The starting design is an antibody Fv modelled against a cyclic nucleotide-binding domain-containing protein from Betaproteobacteria, where it sits across several strands and their adjoining loops. All structures and binding effects here are computed, with nothing measured in the lab.

Target: MSNFQIEEFSAGQTIFKLGDPATHLYFLEKGEVELIDKNERVFGVIPQGQSFGEAAILSGGIRGASIRAKGDVLCKKINNQEAAELLSTYSPLLVVIMEALLLQQTMNNAVKNT

Starting design: VH: EVQLEQSGAELMKPGASVKISCKATGYNFTDYKIEWIKQRPGHSLEWIGEIYVGSGKTYYNEKVKGKVTFTADASSNTAYMQLSSLTSEDSAVYYCARYSKDGYYWGQGTTLTVSS VL: DIELTQSPATLSVTPGDSVSLSCRASQSVETLLHWYQQKSHESPRLLIKYATTRLSGIPSRFSGSGSGTDFTLSINSVETEDFGVYFCQQINEYPYTFGGGTKLDIK

Folding the sequences together gives this model.
């Protein structure tokens, strides 16, 4: 799992914004990132060792939150096409399952935020 | 300017416990992790572990599991490392450090001597 | 744990010589490898991050290369302030192990 691009972000730097096209899936190798809502409020922190930006797996996926570096961070990233290809290398069914779960999560979040 | 000021040298007896402090200035303390590194005389550097001060999450080298505990106090901008059940193998210089994109800032080191 | 093997253990040179220091990892660490300099009685100093990226303020005579398991720190035209011990460290997986060091001595 070795040829992801790496990218470093400075403290306070925005990695992507709410509403942006979901072009990359990210893995947080070092540091922490903040989740920012439409009202510019921090509503969560993603710790080292987790992923974010999974909407990149969806065809036409859109960022559901802004992500900002809390302190300096190091990420590995993969574009949406490469992410889908990587998953289908293990099983084409994984892409279908992941897309279904992500769409369900998106719909569940929209219902809860009424 | 980022600075990490460590507590002074310690002379301890076997079986005791010690708490080494690392006071940070010049940056937002809760935004960064603090790493701890050990160096015995004539030996290489040994990564002990790290604490993400904001979340409180800690990661330890498996070799020090049960011997070392990291804590941090955001109100005093100070990280701590406690070593328990001291042996002569714990005699070393201990560093705290903070990585950032513009540099890797190290404390001056705390010399721990455990004498029988 | 990922083992880092540095060679040579000691390298004796005259100022003006160019040198290469080796760090070999027991498994791939991709480019997640740092190089440090430590002078006597001082804290380590980060020279090169992520195998190839020189830190601000580090002289251009220092350069890093390699990926995977085989890494090199090069010093072109060694100066007297360059003598000391050089360590590599991998940050690919916990625990973030260091190499044994290469001592750069004046001949």
């Amino acid at each position: 799992m070795s040829n992801f691009q790496i990218e470093e972000f400075s403290a306070g730097q925005t990695i992507f914004k709410l509403g942006d096209p979901a072009t990359h899936l990210y893995f947080l190798e070092k540091g922490e990132v903040e989740l920012i809502d439409k009202n510019e409020r921090v509503f969560g922190v993603i710790p080292q060792g987790q992923s974010f930006g999974e909407a990149a797996i969806l065809s036409g996926g859109i960022r559901g939150a802004s992500i900002r570096a809390k302190g300096d961070v190091l990420c590995k990233k993969i574009n949406n096409q490469e992410a889908a290809e990587l998953l289908s290398t293990y099983s084409p069914l994984l892409v279908v399952i992941m897309e279904a779960l992500l769409l369900q999560q998106t719909m569940n979040n929209a219902v809860k935020n009424t | 300017e980022v600075q990490l000021e460590q507590s002074g040298a310690e002379l301890m007896k076997p079986g005791a416990s010690v708490k080494i402090s690392c006071k940070a200035t010049g940056y937002n303390f809760t935004d960064y992790k603090i790493e701890w590194i050990k160096q015995r005389p004539g030996h290489s550097l040994e990564w002990i572990g790290e604490i993400y001060v904001g979340s409180g999450k800690t990661y330890y080298n498996e070799k020090v599991k049960g011997k070392v505990t990291f804590t941090a106090d955001a109100s005093s901008n100070t990280a701590y490392m406690q070593l328990s059940s001291l042996t002569s193998e714990d005699s070393a210089v201990y560093y705290c450090a903070r990585y950032s994109k513009d540099g890797y800032y190290w404390g001056q080191g705390t010399t721990l001597t455990v004498s029988s | 744990d990922i083992e880092l093997t540095q060679s040579p253990a000691t390298l004796s040179v005259t100022p003006g010589d160019s040198v290469s220091l080796s760090c070999r990892a027991s498994q791939s660490v991709e480019t997640l490898l740092h190089w440090y300099q430590q002078k006597s009685h001082e804290s380590p100093r980060l020279l090169i991050k992520y195998a190839t990226t020189r830190l601000s303020g580090i002289p251009s005579r220092f350069s890093g290369s390699g990926s995977g398991t085989d890494f090199t720190l090069s010093i072109n035209s060694v100066e007297t302030e360059d003598f000391g011990v050089y360590f590599c460290q991998q940050i690919n997986e916990y625990p973030y192990t260091f190499g044994g060091g290469t001592k750069l001595d004046i001949k």

Binder residues are marked HC (heavy chain) or LC (light chain), and numbering is sequential along each chain.

In CDR-H1, HC D31 forms a salt bridge with target K70 and HC Y32 rests on target G71 and D72. CDR-H2 faces target E32 and Q48, while CDR-H3, LC K49 and LC Y50 converge on target E8. LC E30 pairs with target K76, and CDR-L3 meets target K30 and Q48. Each step mutates the best design so far, the incumbent, and is judged against it.

## Step 1: HC S55R and HC S100N

With HC S55R and HC S100N, the modelled interface deteriorates. HC S55 in CDR-H2 hydrogen bonds to target E32, and HC S100 in CDR-H3 grazes target D72. Arginine could in principle pair with the glutamate, but the variant cannot be placed reliably, so its contacts and the mutation at fault are unknown. The starting design stays.

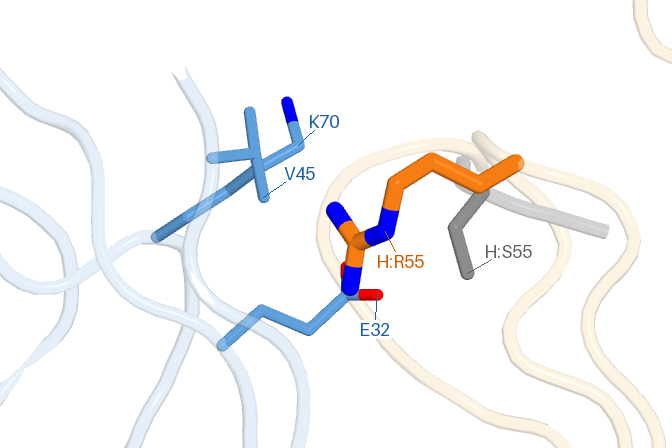
HC S55R overlaid on the earlier design's pose near target E32, V45 and K70, with the old side chain gray, the new one orange and target residues blue. These views use one predicted model apiece and draw its polar contacts as dashes; the description keeps to bonds found in a majority of the models.

## Step 2: HC Y52S and HC G54Y

HC Y52S and HC G54Y, both in CDR-H2, bring a large predicted gain and make the new incumbent. HC Y52 lies against target G31, E32 and Q48, and the smaller serine trades that packing for a hydrogen bond to target E32. At HC 54, a glycine with no stable contact becomes a ring lying on target V45 and K70, plausibly a good match for valine and the hydrocarbon stem of lysine.

Elsewhere, HC E35 gains a salt bridge to target K30, HC K33 meets target Q48, and HC Y32 bonds to the backbone of target D72. LC I91 and LC Y96 lose their hydrogen bonds to target K30. The credit for this rearrangement belongs to the pair.

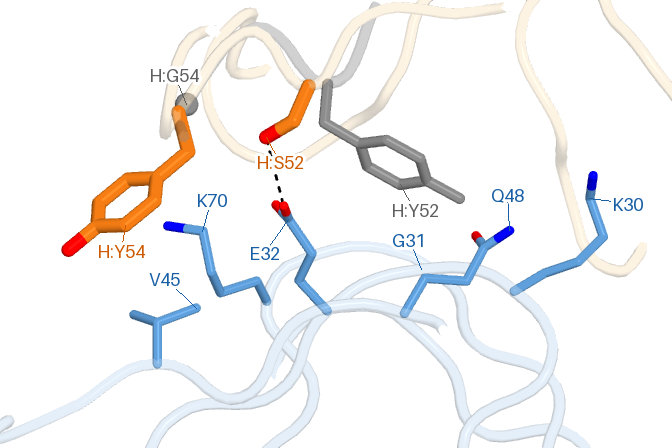
HC Y52S and HC G54Y with target K30, G31, E32, V45, Q48 and K70.

## Step 3: HC R98D and LC Y50L

Combining HC R98D with LC Y50L is expected to hurt badly. HC R98 only brushes target D72, but LC Y50 in CDR-L2 covers target I6, E8 and L74 and hydrogen bonds to that glutamate. No dependable pose emerges. Losing the ring could be responsible, as could putting an acid near target D72.

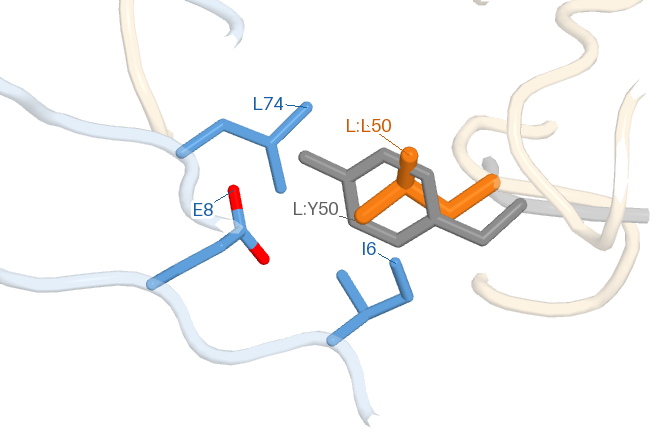
LC Y50L with target I6, E8 and L74.

## Step 4: HC Y54E

HC Y54E gives a predicted loss. The glutamate makes a salt bridge with target K70, but gives up the ring's packing on target V45 and K70 and sits close to the like charge of target E32. The backbone hydrogen bond between HC D31 and target G71 also goes. Apparently the new ion pair cannot cover those costs.

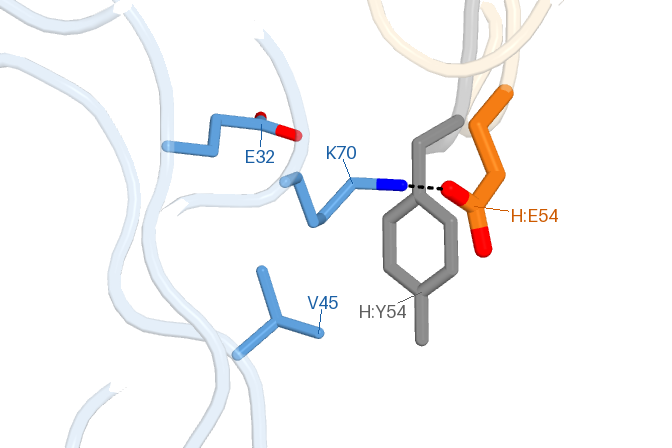
HC Y54E with target E32, V45 and K70.

## Step 5: HC K101Y

After HC K101Y, the modelled interface deteriorates sharply. This CDR-H3 lysine lies along target E8, S10 and D72, with its backbone bonded to the aspartate. The variant has no trustworthy placement, but a flexible cation probably suits a spot between acids better than a bulky neutral ring.

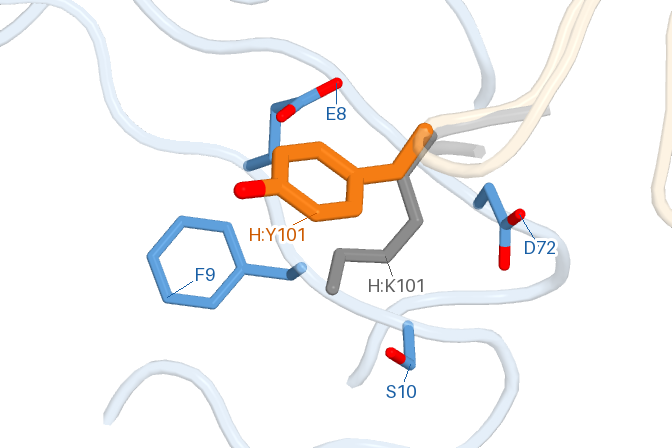
HC K101Y overlaid on the earlier design's pose, with target E8, F9, S10 and D72.

## Step 6: HC S100V and LC Y50T

HC S100V plus LC Y50T produces a large predicted loss. In the incumbent, HC S100 hydrogen bonds to target D72, which a valine side chain cannot do. Threonine keeps a hydroxyl at LC 50 but is probably too short to span target I6, E8 and L74. With the pose uncertain, either could be to blame.

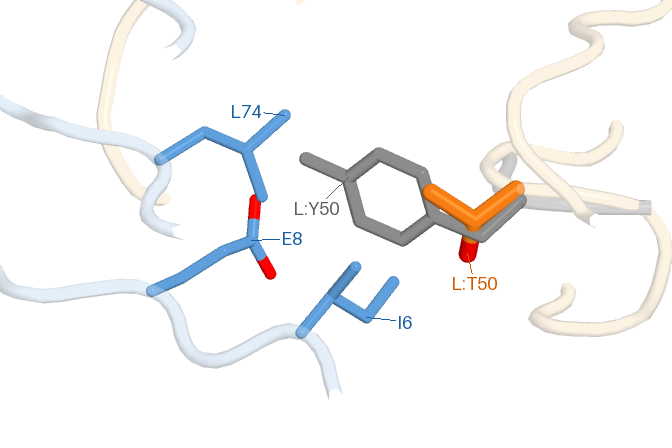
LC Y50T overlaid on the earlier design's pose, with target I6, E8 and L74.

## Step 7: HC D31R and HC E35W

The CDR-H1 mutations HC D31R and HC E35W are expected to hurt severely. Both remove an acid from a salt bridge, with target K70 and K30 respectively, and the model finds no convincing arrangement. Arginine may be repelled by target K70 and tryptophan may crowd target K30, though the effects cannot be separated.

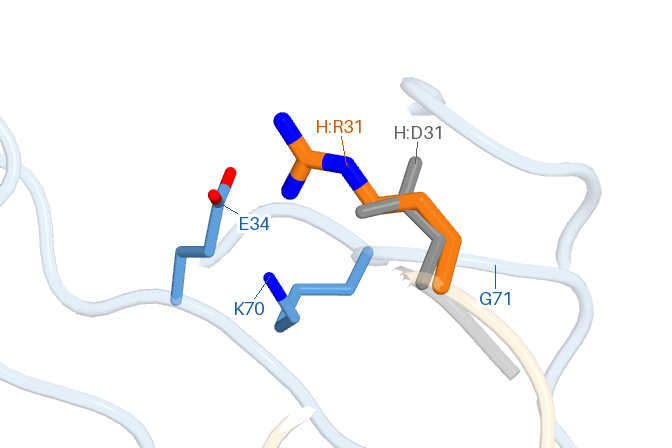
HC D31R overlaid on the earlier design's pose, with target E34, K70 and G71.

## Step 8: LC E93S and LC Y96E

With LC E93S and LC Y96E in CDR-L3, the modelled interface improves, and both are carried forward. LC 96 exchanges a hydrogen bond to target Q48 for a salt bridge with target K30, joining HC E35 at that lysine. LC 93 makes no lasting contact either way, and HC Y99 loses its hydrogen bond to target E8. The salt bridge is the likelier explanation, but neither mutation is tested alone.

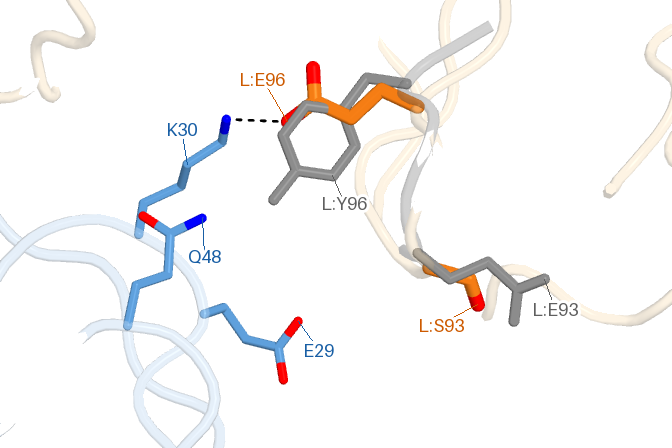
LC Y96E and LC E93S with target E29, K30 and Q48.

## Step 9: LC Y50F and LC E96M

LC Y50F and LC E96M lead to a large predicted loss. Phenylalanine lacks the hydroxyl that bonds to target E8, and methionine lacks the charge that pairs with target K30. Both roughly preserve size, which suggests that polar chemistry matters at one or both sites, although no reliable pose is available to check.

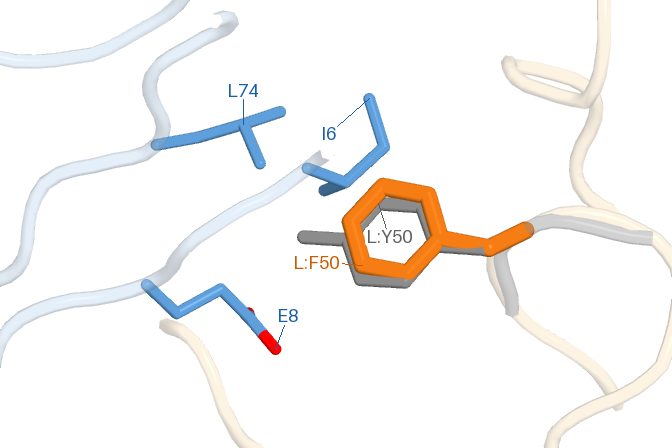
LC Y50F with target I6, E8 and L74.

## Step 10: HC Y99L and HC S100P

HC Y99L together with HC S100P makes the modelled interface deteriorate greatly. HC Y99 nestles against target K30, D72 and V73, and HC S100 bonds to target D72. The variant's placement is unresolved. Leucine may fill the ring's space poorly, while proline removes the hydroxyl and may distort CDR-H3.

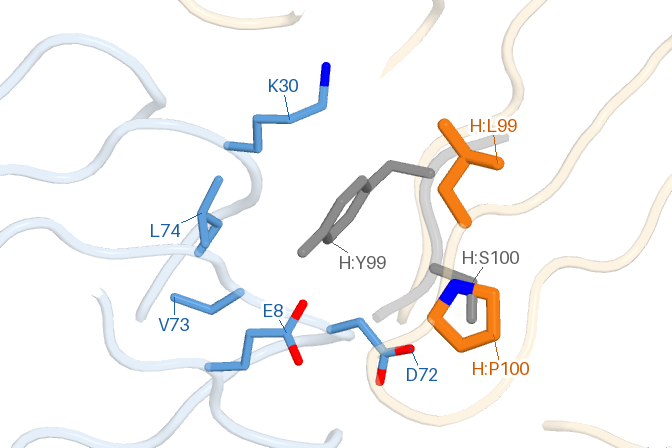
HC Y99L and HC S100P with target E8, K30, D72, V73 and L74.

## Step 11: LC Y94H

LC Y94H is expected to hurt. The CDR-L3 tyrosine hydrogen bonds to target Q48, whereas histidine hardly reaches it. Since histidine can also form hydrogen bonds, the problem is probably length or geometry.

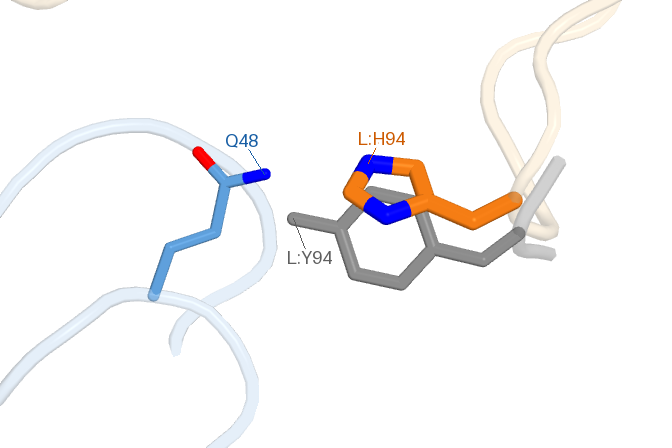
LC Y94H with target Q48.

## Step 12: LC L32R

For LC L32R, the predicted loss is large. This CDR-L1 leucine sits against target I6 and E29. Arginine might seem a partner for the glutamate, yet the complex cannot be modelled with confidence. A long, charged side chain may fit badly beside the hydrophobic target I6 and the nearby target K76.

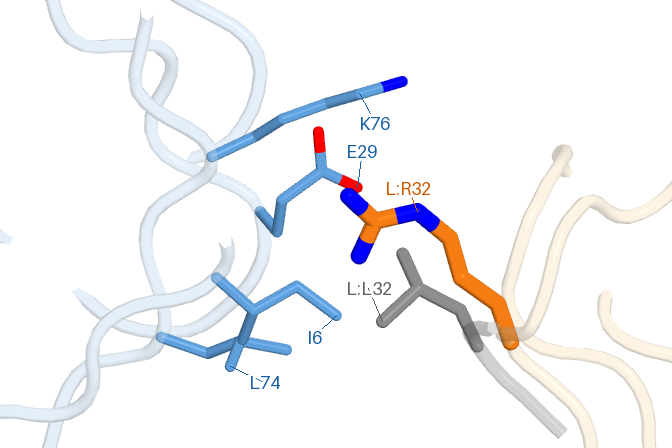
LC L32R with target I6, E29, L74 and K76.

## Step 13: HC K33N

HC K33N yields a predicted gain and joins the incumbent. The CDR-H1 lysine merely leans on target Q48, while asparagine hydrogen bonds to it. HC E50 also gains a salt bridge to target K30 and a hydrogen bond to target Q48, whose backbone now bonds to HC Y59. Packing is lost between HC K101 and target S10, and between LC I91 and target K30. Removing a positive charge may free HC E50 to engage the target's lysine.

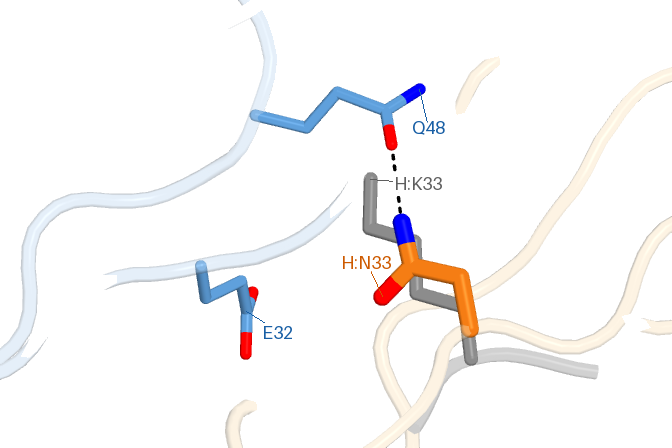
HC K33N with target E32 and Q48.

## Step 14: HC N33K and HC Y54G

When HC N33K and HC Y54G restore the starting residues, the modelled interface deteriorates sharply. Lysine only skims target E32 and Q48, and glycine leaves target V45 and K70 without the ring. HC D31 loses its bonds to target K70 and G71, and HC E50 its bridge to target K30. New contacts, including a bridge from HC R98 to target D72, do not compensate. The drop exceeds the gain in step 13, suggesting that HC Y54 matters in its own right.

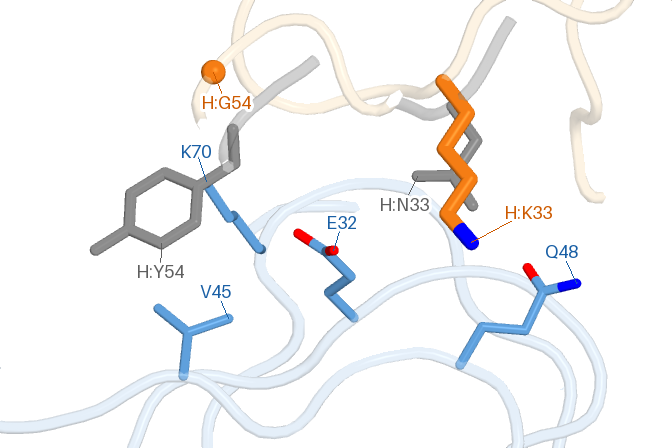
HC N33K and HC Y54G with target E32, V45, Q48 and K70.

## Step 15: HC S52N and HC Y54Q

HC S52N with HC Y54Q results in a predicted loss. Asparagine keeps the hydrogen bond to target E32, while glutamine replaces the ring's packing with a hydrogen bond to target K70. HC D31 again loses its bonds to target K70 and G71, and HC N33 its bond to target Q48. Every variant replacing HC Y54 loses the backbone bond to target G71, so the ring may help seat CDR-H1.

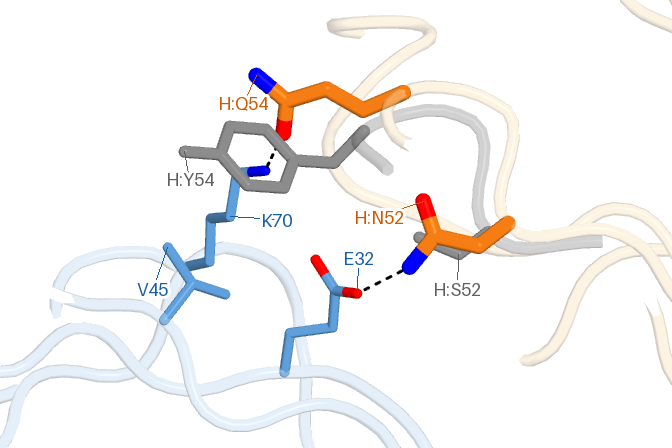
HC Y54Q and HC S52N with target E32, V45 and K70.

## Step 16: LC Y50H and LC I91F

LC Y50H and LC I91F leave the prediction about level, so the incumbent stays. Histidine still covers target I6, E8 and L74, without the hydrogen bond. Phenylalanine presses on target K30 and L74, which isoleucine only grazes. LC L32 gains contact with target E29, and HC E50 loses its bridge to target K30. The hydroxyl at LC 50 thus looks dispensable here, though added packing may be masking a cost.

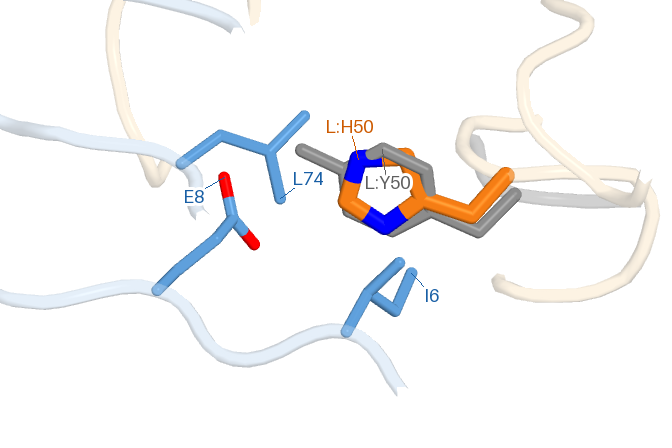
LC Y50H with target I6, E8 and L74.

## Step 17: HC D31S

HC D31S is predicted to make little difference and is not kept. Serine loses the salt bridge to target K70 but still rests against it and retains the backbone hydrogen bond with target G71. The charge itself appears to add little here.

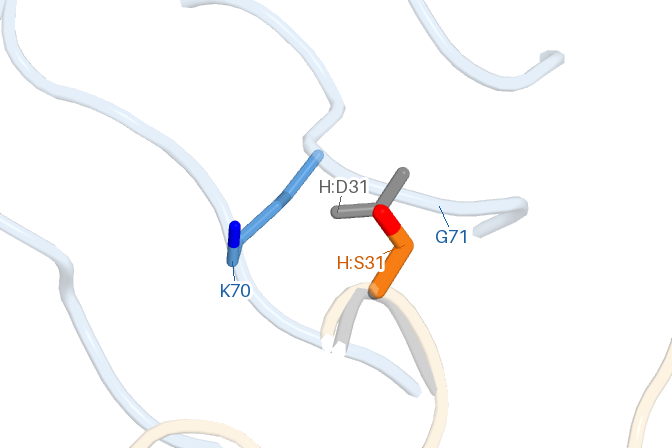
HC D31S with target K70 and G71.

## The resulting design

The best design is the one from step 13, carrying HC K33N, HC Y52S, HC G54Y, LC E93S and LC Y96E. Its interface is confidently modelled and represents a large predicted gain over the start.

Final design: VH: EVQLEQSGAELMKPGASVKISCKATGYNFTDYNIEWIKQRPGHSLEWIGEISVYSGKTYYNEKVKGKVTFTADASSNTAYMQLSSLTSEDSAVYYCARYSKDGYYWGQGTTLTVSS VL: DIELTQSPATLSVTPGDSVSLSCRASQSVETLLHWYQQKSHESPRLLIKYATTRLSGIPSRFSGSGSGTDFTLSINSVETEDFGVYFCQQINSYPETFGGGTKLDIK

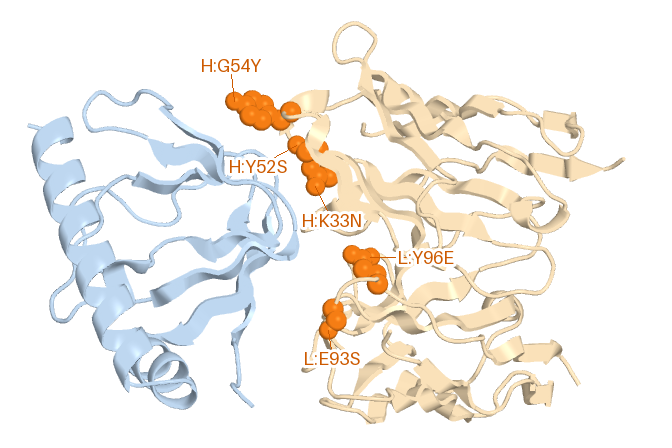
The whole final complex, with the target pale blue, the binder pale orange and side chains that differ from the start as orange spheres.

The predictions favor acids around target K30 (HC E35, HC E50 and LC E96) and hydrogen bond partners that reach target Q48, notably HC N33 and LC Y94. They favor tyrosine at HC 54 over target V45 and K70, alongside a small polar residue at HC 52 for target E32. Around the acidic target E8 and D72, they favor keeping HC K101 and, on evidence from paired mutations only, HC Y99 and HC S100. The patch at target I6 and L74 appears to suit leucine at LC 32 and a polar aromatic at LC 50.

The changes to avoid, by the same predictions, are positive charge at HC 33 or LC 32, a shorter side chain at LC 94, and trading the HC Y54 ring for a polar contact. Salt bridges need judging individually: those added at target K30 accompany predicted gains, while at target K70 packing seems to count for more than charge.